Minibinder variants against galactose-1-phosphate uridylyltransferase

The binder covered a patch of helices and loops on galactose-1-phosphate uridylyltransferase, where aromatic side chains lay among charged ones. Every structure and effect on binding reported here came from computation, not experiment.

Target sequence: MPELRKDMLTGRWVIISTERSRRPDDFRPSAPAEIRRENLAFCPFCPGNEAKTPPEVYSTRDDDSKPDEPGWKIRVVPNKFPALTPGPLPPRKTRGSYQWMAGVGIHEVIIENPDHNVEMVDLPLDHLAEIIKVYRQRTIAIEQQFHYQYVQIFKNKGQEAGASLSHPHSQIIATPIVPKRIKEEVYGAERLFRNSFRECAICRQLREELQSGERLVFENESFVVMTPFASRFPFEMTIVPKRHSAFFRQIADEEIALLAEALKQALNRLKAQLSDPPFNLVFHQAPNPQVAEKAWPGIDYYYHWHLEILPILTKVAGFELGTGFYINPVPPESAAGYLRKDEQSKS

Starting binder: DINKAVEELKKMGLLELKHGNLLALAFIKQVKDKVAWFVFAFEKKKNGKYKHRDEKDLFFDAKKPRKKQLKEAKKEGKKLLKKVEKRIEKE

This is the structural model for those sequences.
């Protein structure tokens, strides 16, 4: 009997297959996908090709090399073909039933490391921690201007997940309006908080998940990796901080190393069990504090930032697109069981 | 349990305002540089048990002295109890 499960925050329902649950091997490609590698001389993200990108906005370096020269460890550049462009606050315009505004925003690429062939999962922990520090720095810098109301940090790994270049990278898009999906989480979190004598719903969920262990994948001092009860995608994971905070930007320096560990653990387990599948990595954080504190005065107390890892193992098609439902052929309890396995004992 | 919550809030001793059979109690939470006061209004029923009637949340910068936070919370708690009293009278 399939099961309908409700996402606690958003109210979204998903269909979970409980009788025909699929196993990791059921997602093995019949042949490896051909990954087209750019000629390294033409890859705009490789060292030596810095002139093929717009000038960098930020970088980390261990040496005295100058901006837009080789020597960087992590390099942040404007996207050459941005979805949104910087500018002053645009007015909202209306004509009859229709509303629009100029596409003002920020779109940046974070080149995660200089080596074209080293994926995020294979980076040393201290380098991954440095990437997380860059994510924090860019968020704070962009949020200095209040009209960049939401900062979305994300990564697409693999062509089927939307990566157009094979050199590993992350992206940031800042929007002039708060996205609907973030508003849904904020409103849901607020409602649950008010209905529970002011307890954060995610803090309560973490306590319950740690007690049961059913969907737990990995845990360290500061973070929990788990498969969500109402998972949309097979082997979907979330990484949630144990310390209550609505804003990723407030992550403490000592927590960054622990997030790097949790992220590397999650990605290694995914790689080991599913043969390095394509995935999306997305942050969910509260909107720009300059906007959020006015629009949602209590958001610090009821929202709780988190990461999502969304493996692209099934296709989203007409039913999902038409209804907003998802069909997950892998119960999250089964997915967590597989993801907990030691790499060397994988079946 | 509302009755257990009332006893815990009374033990905290942060705010206790009485108006007839109505009671306002509070607790606080601090997140970084911000402090929230969660003020709750309860009605004591004839059987001695409490019913939750209404609430008010107050938000302060943590730099604001606690004494001033308390003064505002008392003011808002009294308003809350009067609001609840009027609502009960109409019932």
């Amino acid at each position: 009997m399939p099961e309908l499960r409700k996402d606690m925050l958003t109210g979204r329902w998903v269909i979970i297959s409980t009788e025909r649950s699929r196993r990791p091997d059921d997602f093995r490609p019949s042949a490896p996908a051909e990954i087209r590698r750019e000629n390294l001389a033409f890859c705009p993200f490789c060292p030596g090709n810095e002139a093929k990108t717009p000038p960098e906005v930020y970088s980390t370096r261990d040496d005295d090399s100058k901006p837009d020269e080789p020597g960087w460890k992590i390099r942040v550049v404007p996207n050459k073909f941005p979805a949104l462009t910087p500018g002053p606050l645009p007015p909202r315009k209306t004509r009859g039933s229709y509303q629009w505004m100029a596409g003002v925003g920020i779109h940046e690429v974070i080149i995660e490391n200089p080596d074209h062939n080293v994926e995020m999962v294979d980076l040393p922990l201290d380098h991954l921690a440095e990437i997380i520090k860059v994510y924090r720095q860019r968020t704070i810098a962009i949020e200095q201007q209040f009209h960049y109301q939401y900062v979305q940090i994300f990564k697409n790994k693999g062509q089927e997940a939307g990566a157009s270049l094979s050199h590993p990278h992350s992206q940031i898009i800042a929007t002039p309006i708060v996205p609907k999906r973030i508003k849904e989480e904020v409103y849901g979190a607020e409602r649950l908080f008010r209905n529970s004598f002011r307890e954060c719903a995610i803090c309560r969920q973490l306590r319950e998940e740690l007690q049961s262990g059913e969907r737990l994948v990995f845990e360290n001092e500061s973070f929990v990796v788990m498969t969500p009860f109402a998972s949309r995608f097979p082997f979907e994971m979330t990484i949630v901080p144990k310390r209550h905070s609505a804003f990723f930007r407030q992550i403490a320096d000592e927590e960054i190393a622990l997030l790097a560990e949790a992220l590397k653990q999650a990605l290694n387990r995914l790689k080991a069990q599913l043969s390095d599948p394509p995935f999306n990595l997305v942050f969910h954080q509260a909107p720009n504090p300059q906007v959020a504190e006015k629009a949602w005065p209590g958001i610090d107390y009821y929202y709780h930032w988190h990461l999502e890892i969304l493996p692209i193992l099934t296709k989203v098609a007409g039913f999902e697109l038409g209804t907003g439902f998802y069909i997950n052929p892998v119960p999250p309890e089964s997915a967590a069981g597989y993801l907990r396995k030691d790499e060397q004992s994988k079946s | 349990d509302i009755n257990k919550a009332v006893e815990e809030l009374k033990k905290m001793g942060l705010l206790e305002l009485k108006h007839g059979n109505l009671l306002a109690l509070a607790f606080i939470k601090q997140v970084k540089d911000k402090v929230a006061w969660f003020v709750f209004a309860f009605e004591k029923k004839k059987n001695g048990k409490y019913k939750h009637r209404d609430e008010k949340d107050l938000f302060f910068d943590a730099k604001k002295p606690r004494k001033k936070q308390l003064k505002e919370a008392k003011k808002e708690g009294k308003k809350l109890l009067k609001k609840v009293e009027k609502r009960i009278e109409k019932e």

The binder met this surface with three strands. Its Lys29, Val31, Ala36, Phe38 and Phe59 gathered around target Tyr301, while its Phe27, Phe38, Glu55 and Asp57 surrounded target Arg198. Binder Phe40 lay against target Phe197, and binder Lys34 formed salt bridges with target Glu293 and Asp300. Each variant was made from the best design so far, called the parent.

Relative to the parent, F40Q was predicted to bind far worse. Binder Phe40, on strand 3, had rested on target Phe197, and with glutamine there the binder could not be placed reliably. A polar amide was probably a poor substitute for a ring against this hydrophobic partner.

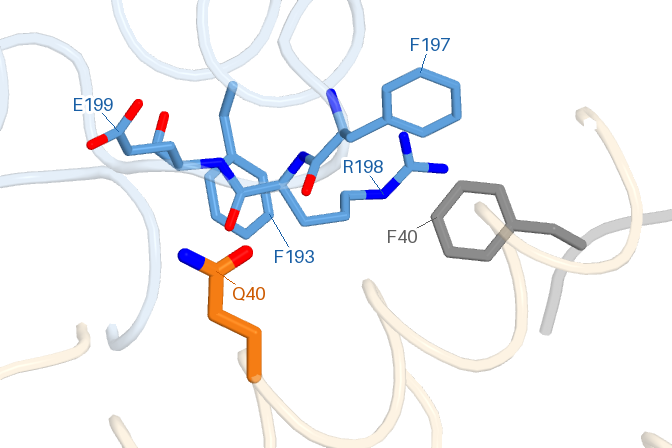
F40Q laid onto the parent's pose near target Phe197 and Arg198, with the old side chain gray, the new one orange and target residues blue. In every panel, a dashed line is a polar contact in that particular model; only those that persist from model to model count as bonds in the text.

With F59Y, the binder was expected to grip the target about the same, so the parent stayed. On strand 4, tyrosine covered target Pro297, Gly298 and Tyr301 as phenylalanine had, and binder Phe42 picked up target Phe197. The added hydroxyl seemed tolerated but unhelpful.

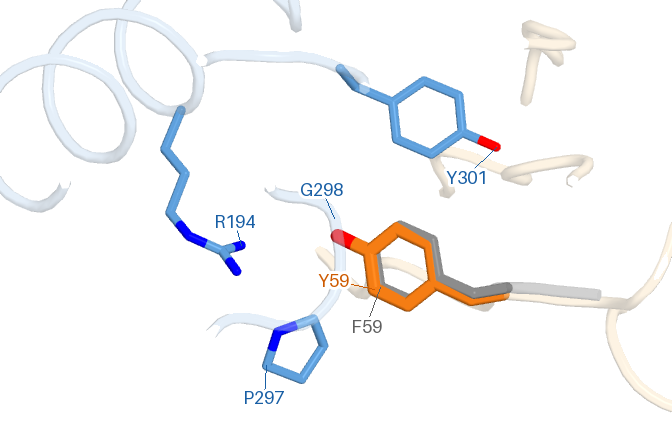
F59Y beside target Pro297, Gly298 and Tyr301.

A36S was evaluated for its effect on binding, and the computed call was strongly unfavorable. Binder Ala36, on strand 3, had nestled against target Tyr301 and hydrogen-bonded to it through the backbone. The serine variant had no dependable pose, suggesting that this snug site could not accommodate even a hydroxyl.

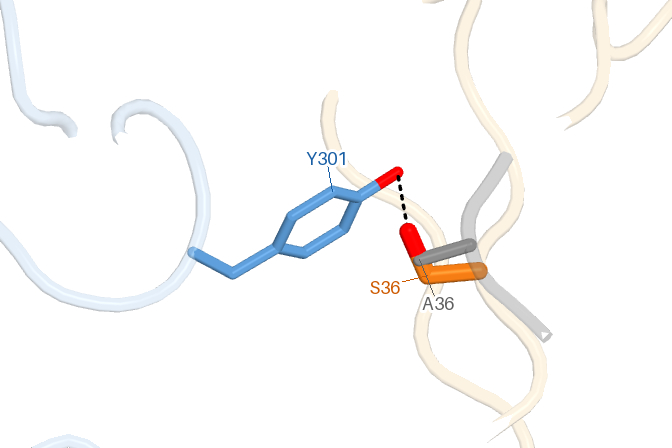
A36S beside target Tyr301.

For I2F, the predicted result was parity with the parent, and the mutation was not kept. Neither side chain at this helix 1 position made lasting contact with the target, although binder Lys32 gained a contact with target Gln250.

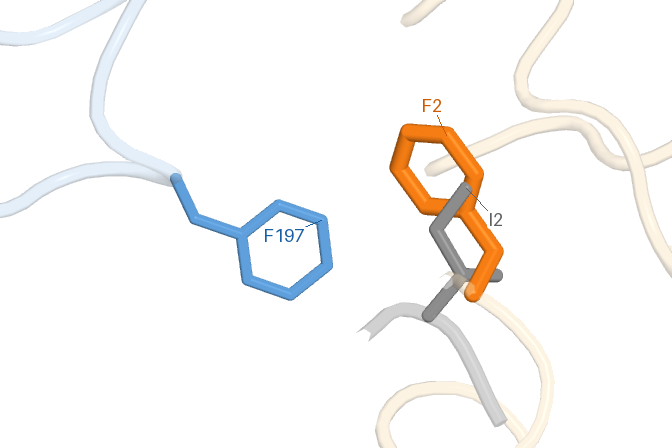
I2F with target Phe197.

Compared with the parent, V31M/V35F/D57R/F59Y was predicted to bind far worse. No reliable complex emerged. In the parent, binder Val31 had touched target Asp300 and Tyr301, Val35 had bonded to Tyr301 through its backbone, and Asp57 had paired with target Arg198. Setting arginine opposite arginine plausibly caused repulsion, but only F59Y had been tested alone, so blame could not be assigned.

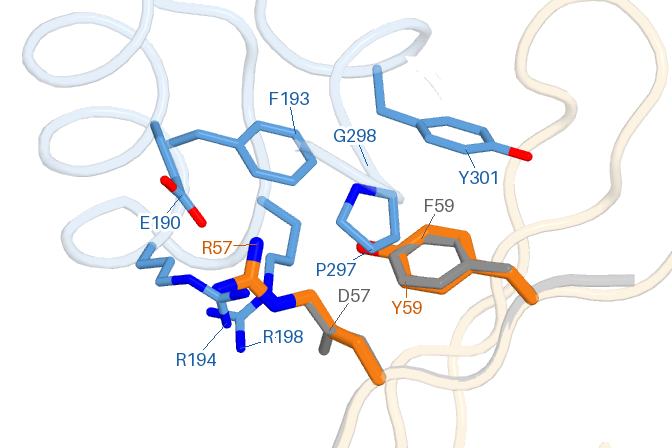
D57R and F59Y laid onto the parent's pose near target Arg198, Pro297 and Tyr301.

With A36R, the binder's modelled grip was far worse. Alanine's close fit against target Tyr301 gave way to an uncertain pose. Together with the serine result, this suggested that binder position 36 needed a small, nonpolar side chain.

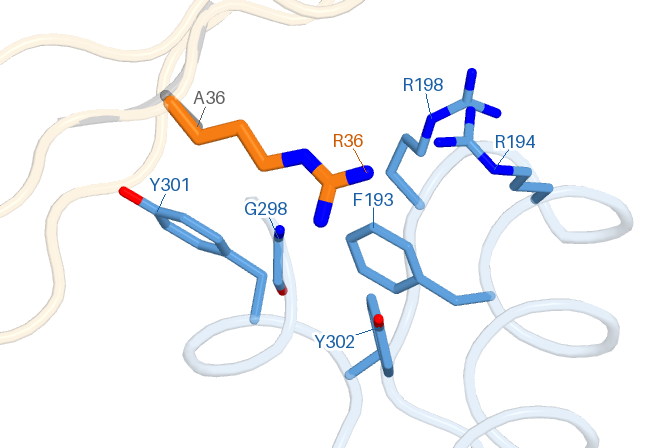
A36R laid onto the parent's pose among target Phe193, Arg198 and Tyr301.

The computed call on K34L/F40M/E55M/F59Y was strongly unfavorable. The mutations removed the charges that paired binder Lys34 with target Glu293 and Asp300 and binder Glu55 with target Arg198, along with the Phe40 ring facing target Phe197. No trustworthy pose remained, and the separate costs could not be resolved.

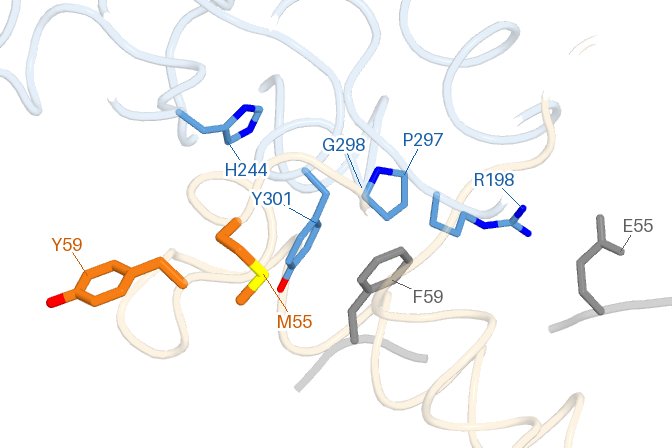
F59Y and E55M laid onto the parent's pose near target Arg198, Pro297 and Tyr301.

For F59L, predicted binding showed a loss relative to the parent. Leucine still reached target Tyr301 but no longer covered Pro297 and Gly298. Since tyrosine had kept those contacts, a flat aromatic ring seemed better suited to spanning this stretch of the target.

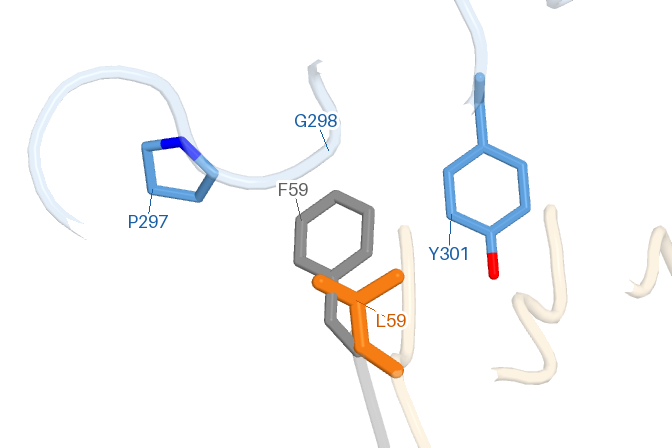
F59L beside target Pro297, Gly298 and Tyr301.

Relative to the parent, F27K was predicted to bind better. On strand 2, phenylalanine had leaned on target Arg198, whereas lysine hydrogen-bonded to the backbone of target Phe197 and Arg198. Its amino group probably suited the loop's carbonyl oxygens. Binder Phe42 also gained contact with target Phe197, while binder Lys29 lost its bond to the Arg198 backbone. This variant became the parent.

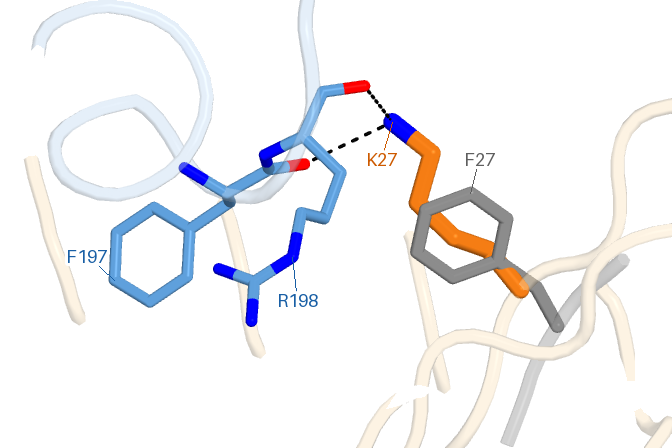
F27K beside target Phe197 and Arg198.

With Q30M, the binder was expected to hold the target about the same, and the parent was retained. Binder Gln30, on strand 2, had only grazed target Tyr301, and methionine made no persistent contact. Binder Lys27 lost its bond to target Arg198 and binder Phe59 its contact with target Pro297, without evident cost.

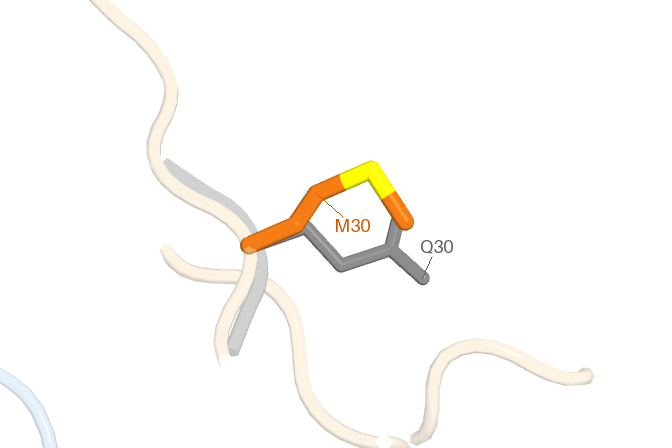
Q30M, with no target residue near enough to draw.

F40L was evaluated for binding, and the prediction was unfavorable. In this parent, binder Phe40 touched both target Phe197 and Arg198, but leucine reached only Phe197. Considered alongside glutamine, this suggested that hydrophobicity preserved the pose while the larger ring filled the site better.

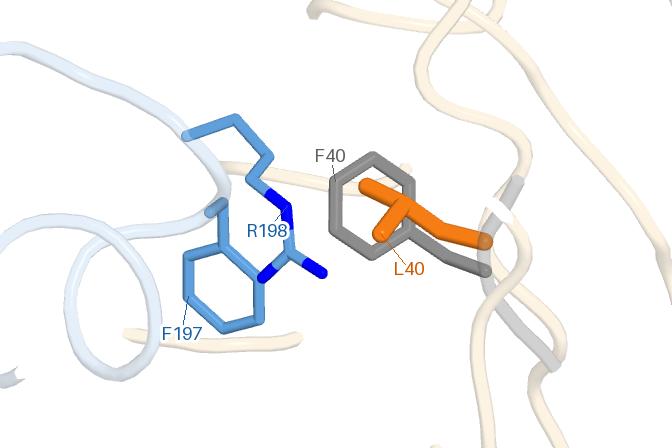
F40L beside target Phe197 and Arg198.

For K34P/A36V/F38M/D57E, the computed result was a large loss, with no credible pose. Binder Lys34 had paired with target Glu293 and Asp300, and binder Asp57 with target Arg194 and Arg198. Binder Ala36 and Phe38 had both met target Tyr301, with Phe38 also touching Phe193 and Arg198. Proline may have distorted strand 3 and valine may have crowded Tyr301, but no mutation was isolated.

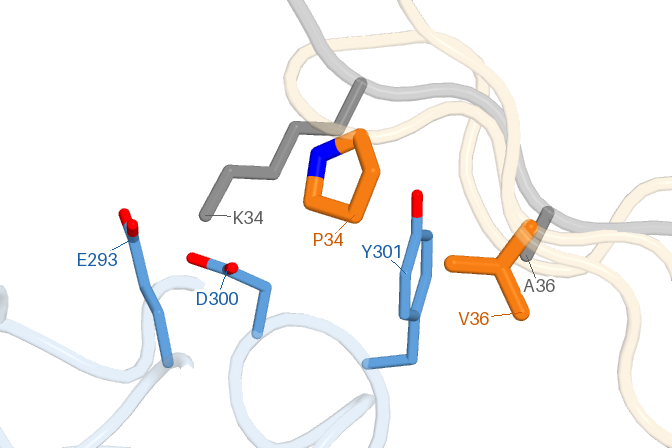
K34P and A36V laid onto the parent's pose near target Glu293, Asp300 and Tyr301.

Against the parent, K29Q was predicted to bind better, and it was carried forward. Both side chains lay against target Tyr301 from strand 2, and binder Phe59 lost touch with target Pro297, so the contacts did not explain the gain. Removing a positive charge near target Arg198 may have helped.

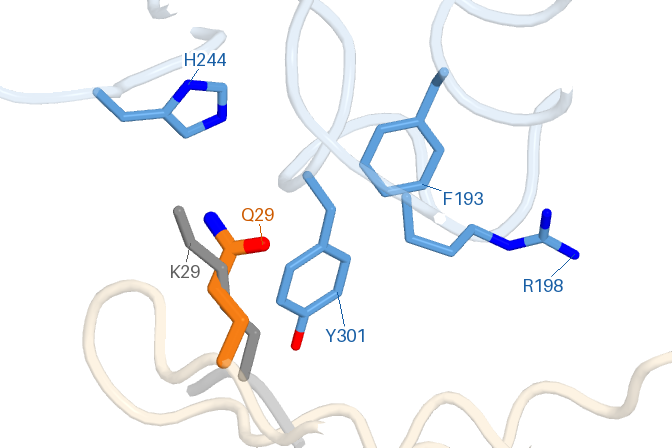
K29Q among target Phe193, Arg198, His244 and Tyr301.

With V35S, the modelled grip was about the same, and valine stayed. This strand 3 position hydrogen-bonded to target Tyr301 through its backbone in both designs, which probably explained why the side chain swap mattered little.

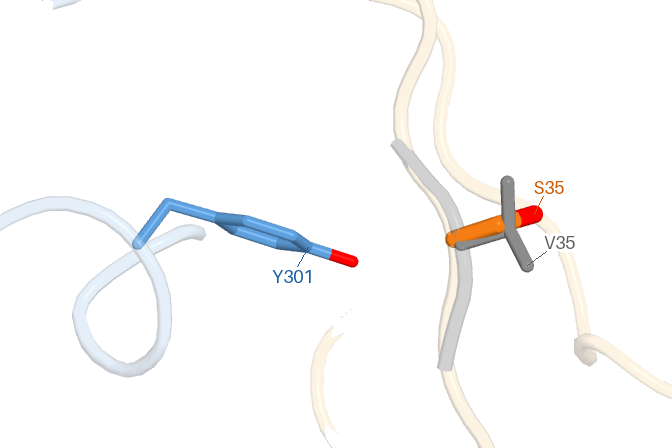
V35S beside target Tyr301.

The computed call on K32F was favorable, making it the new parent. In a binder loop, Lys32 had touched only target Gln250, whereas phenylalanine spread across Arg243, Ser245 and Gln250. Binder Lys34 also gained packing against target Asp300. Fuller engagement of this target loop probably contributed.

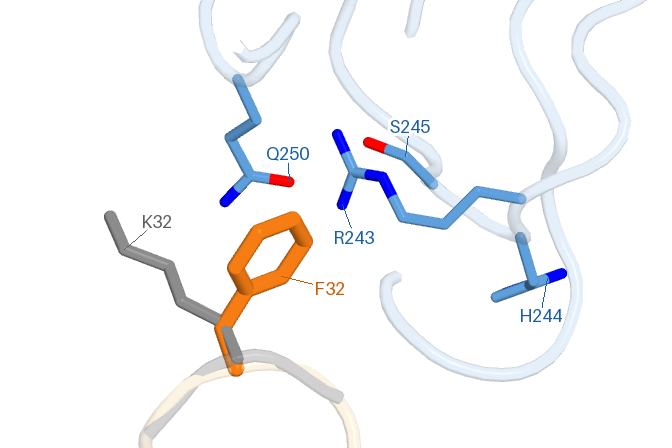
K32F beside target Arg243, His244, Ser245 and Gln250.

For A5V/F32N/H52Y/E55T, the predicted result was a gain over the parent, and all four mutations were kept. Binder Asn32 replaced ring packing with hydrogen bonds to target Arg243 and Gln250. Binder Val5 on helix 1 and Tyr52 on strand 4 met target Phe197 as their predecessors had, but with larger side chains. Binder Thr55, also on strand 4, gave up the salt bridge to target Arg198 while still touching it. Packing also appeared between binder Lys27 and target Arg198, and between binder Phe59 and target Pro297. No single mutation could be credited.

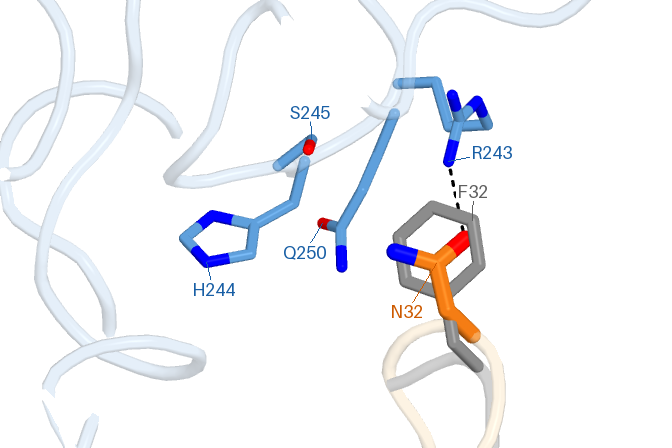
F32N beside target Arg243, His244, Ser245 and Gln250.

The best design overall carried A5V/F27K/K29Q/K32N/H52Y/E55T. It had a confidently modelled interface and was predicted to bind far better than the start.

Final binder: DINKVVEELKKMGLLELKHGNLLALAKIQQVNDKVAWFVFAFEKKKNGKYKYRDTKDLFFDAKKPRKKQLKEAKKEGKKLLKKVEKRIEKE

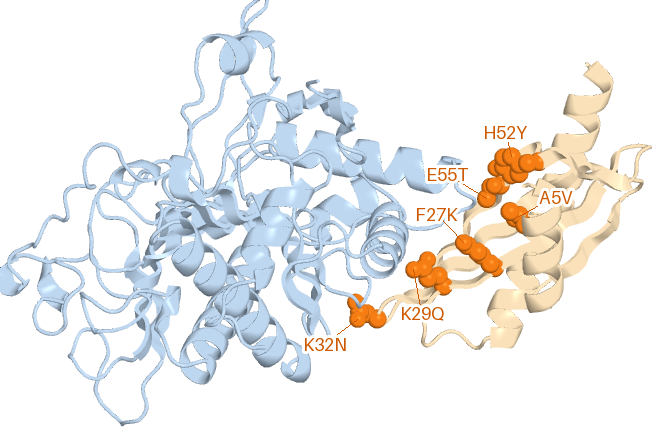
The whole final complex, with the target pale blue, the binder pale orange and side chains that differ from the start as orange spheres.

Taken together, the predictions favored a binder built around target Tyr301, Phe197 and Arg198. Near Tyr301, they preferred a small alanine at binder position 36, an aromatic ring at 59 and glutamine over lysine at 29. At Phe197 and Arg198, they preferred phenylalanine at binder position 40 and a lysine at 27 that could bond to the target backbone. Binder Lys34, Phe38 and Asp57 supplied complementary charges and aromatic packing, though they were changed only in groups. Binder position 32 could engage target Arg243 and Gln250 through either packing or hydrogen bonds, while positions 2, 30 and 35 tolerated the single mutations tried. The predictions argued against polarity or bulk at 36, against giving up the rings at 40 and 59 and, less certainly, against removing the charge at 34 or reversing it at 57.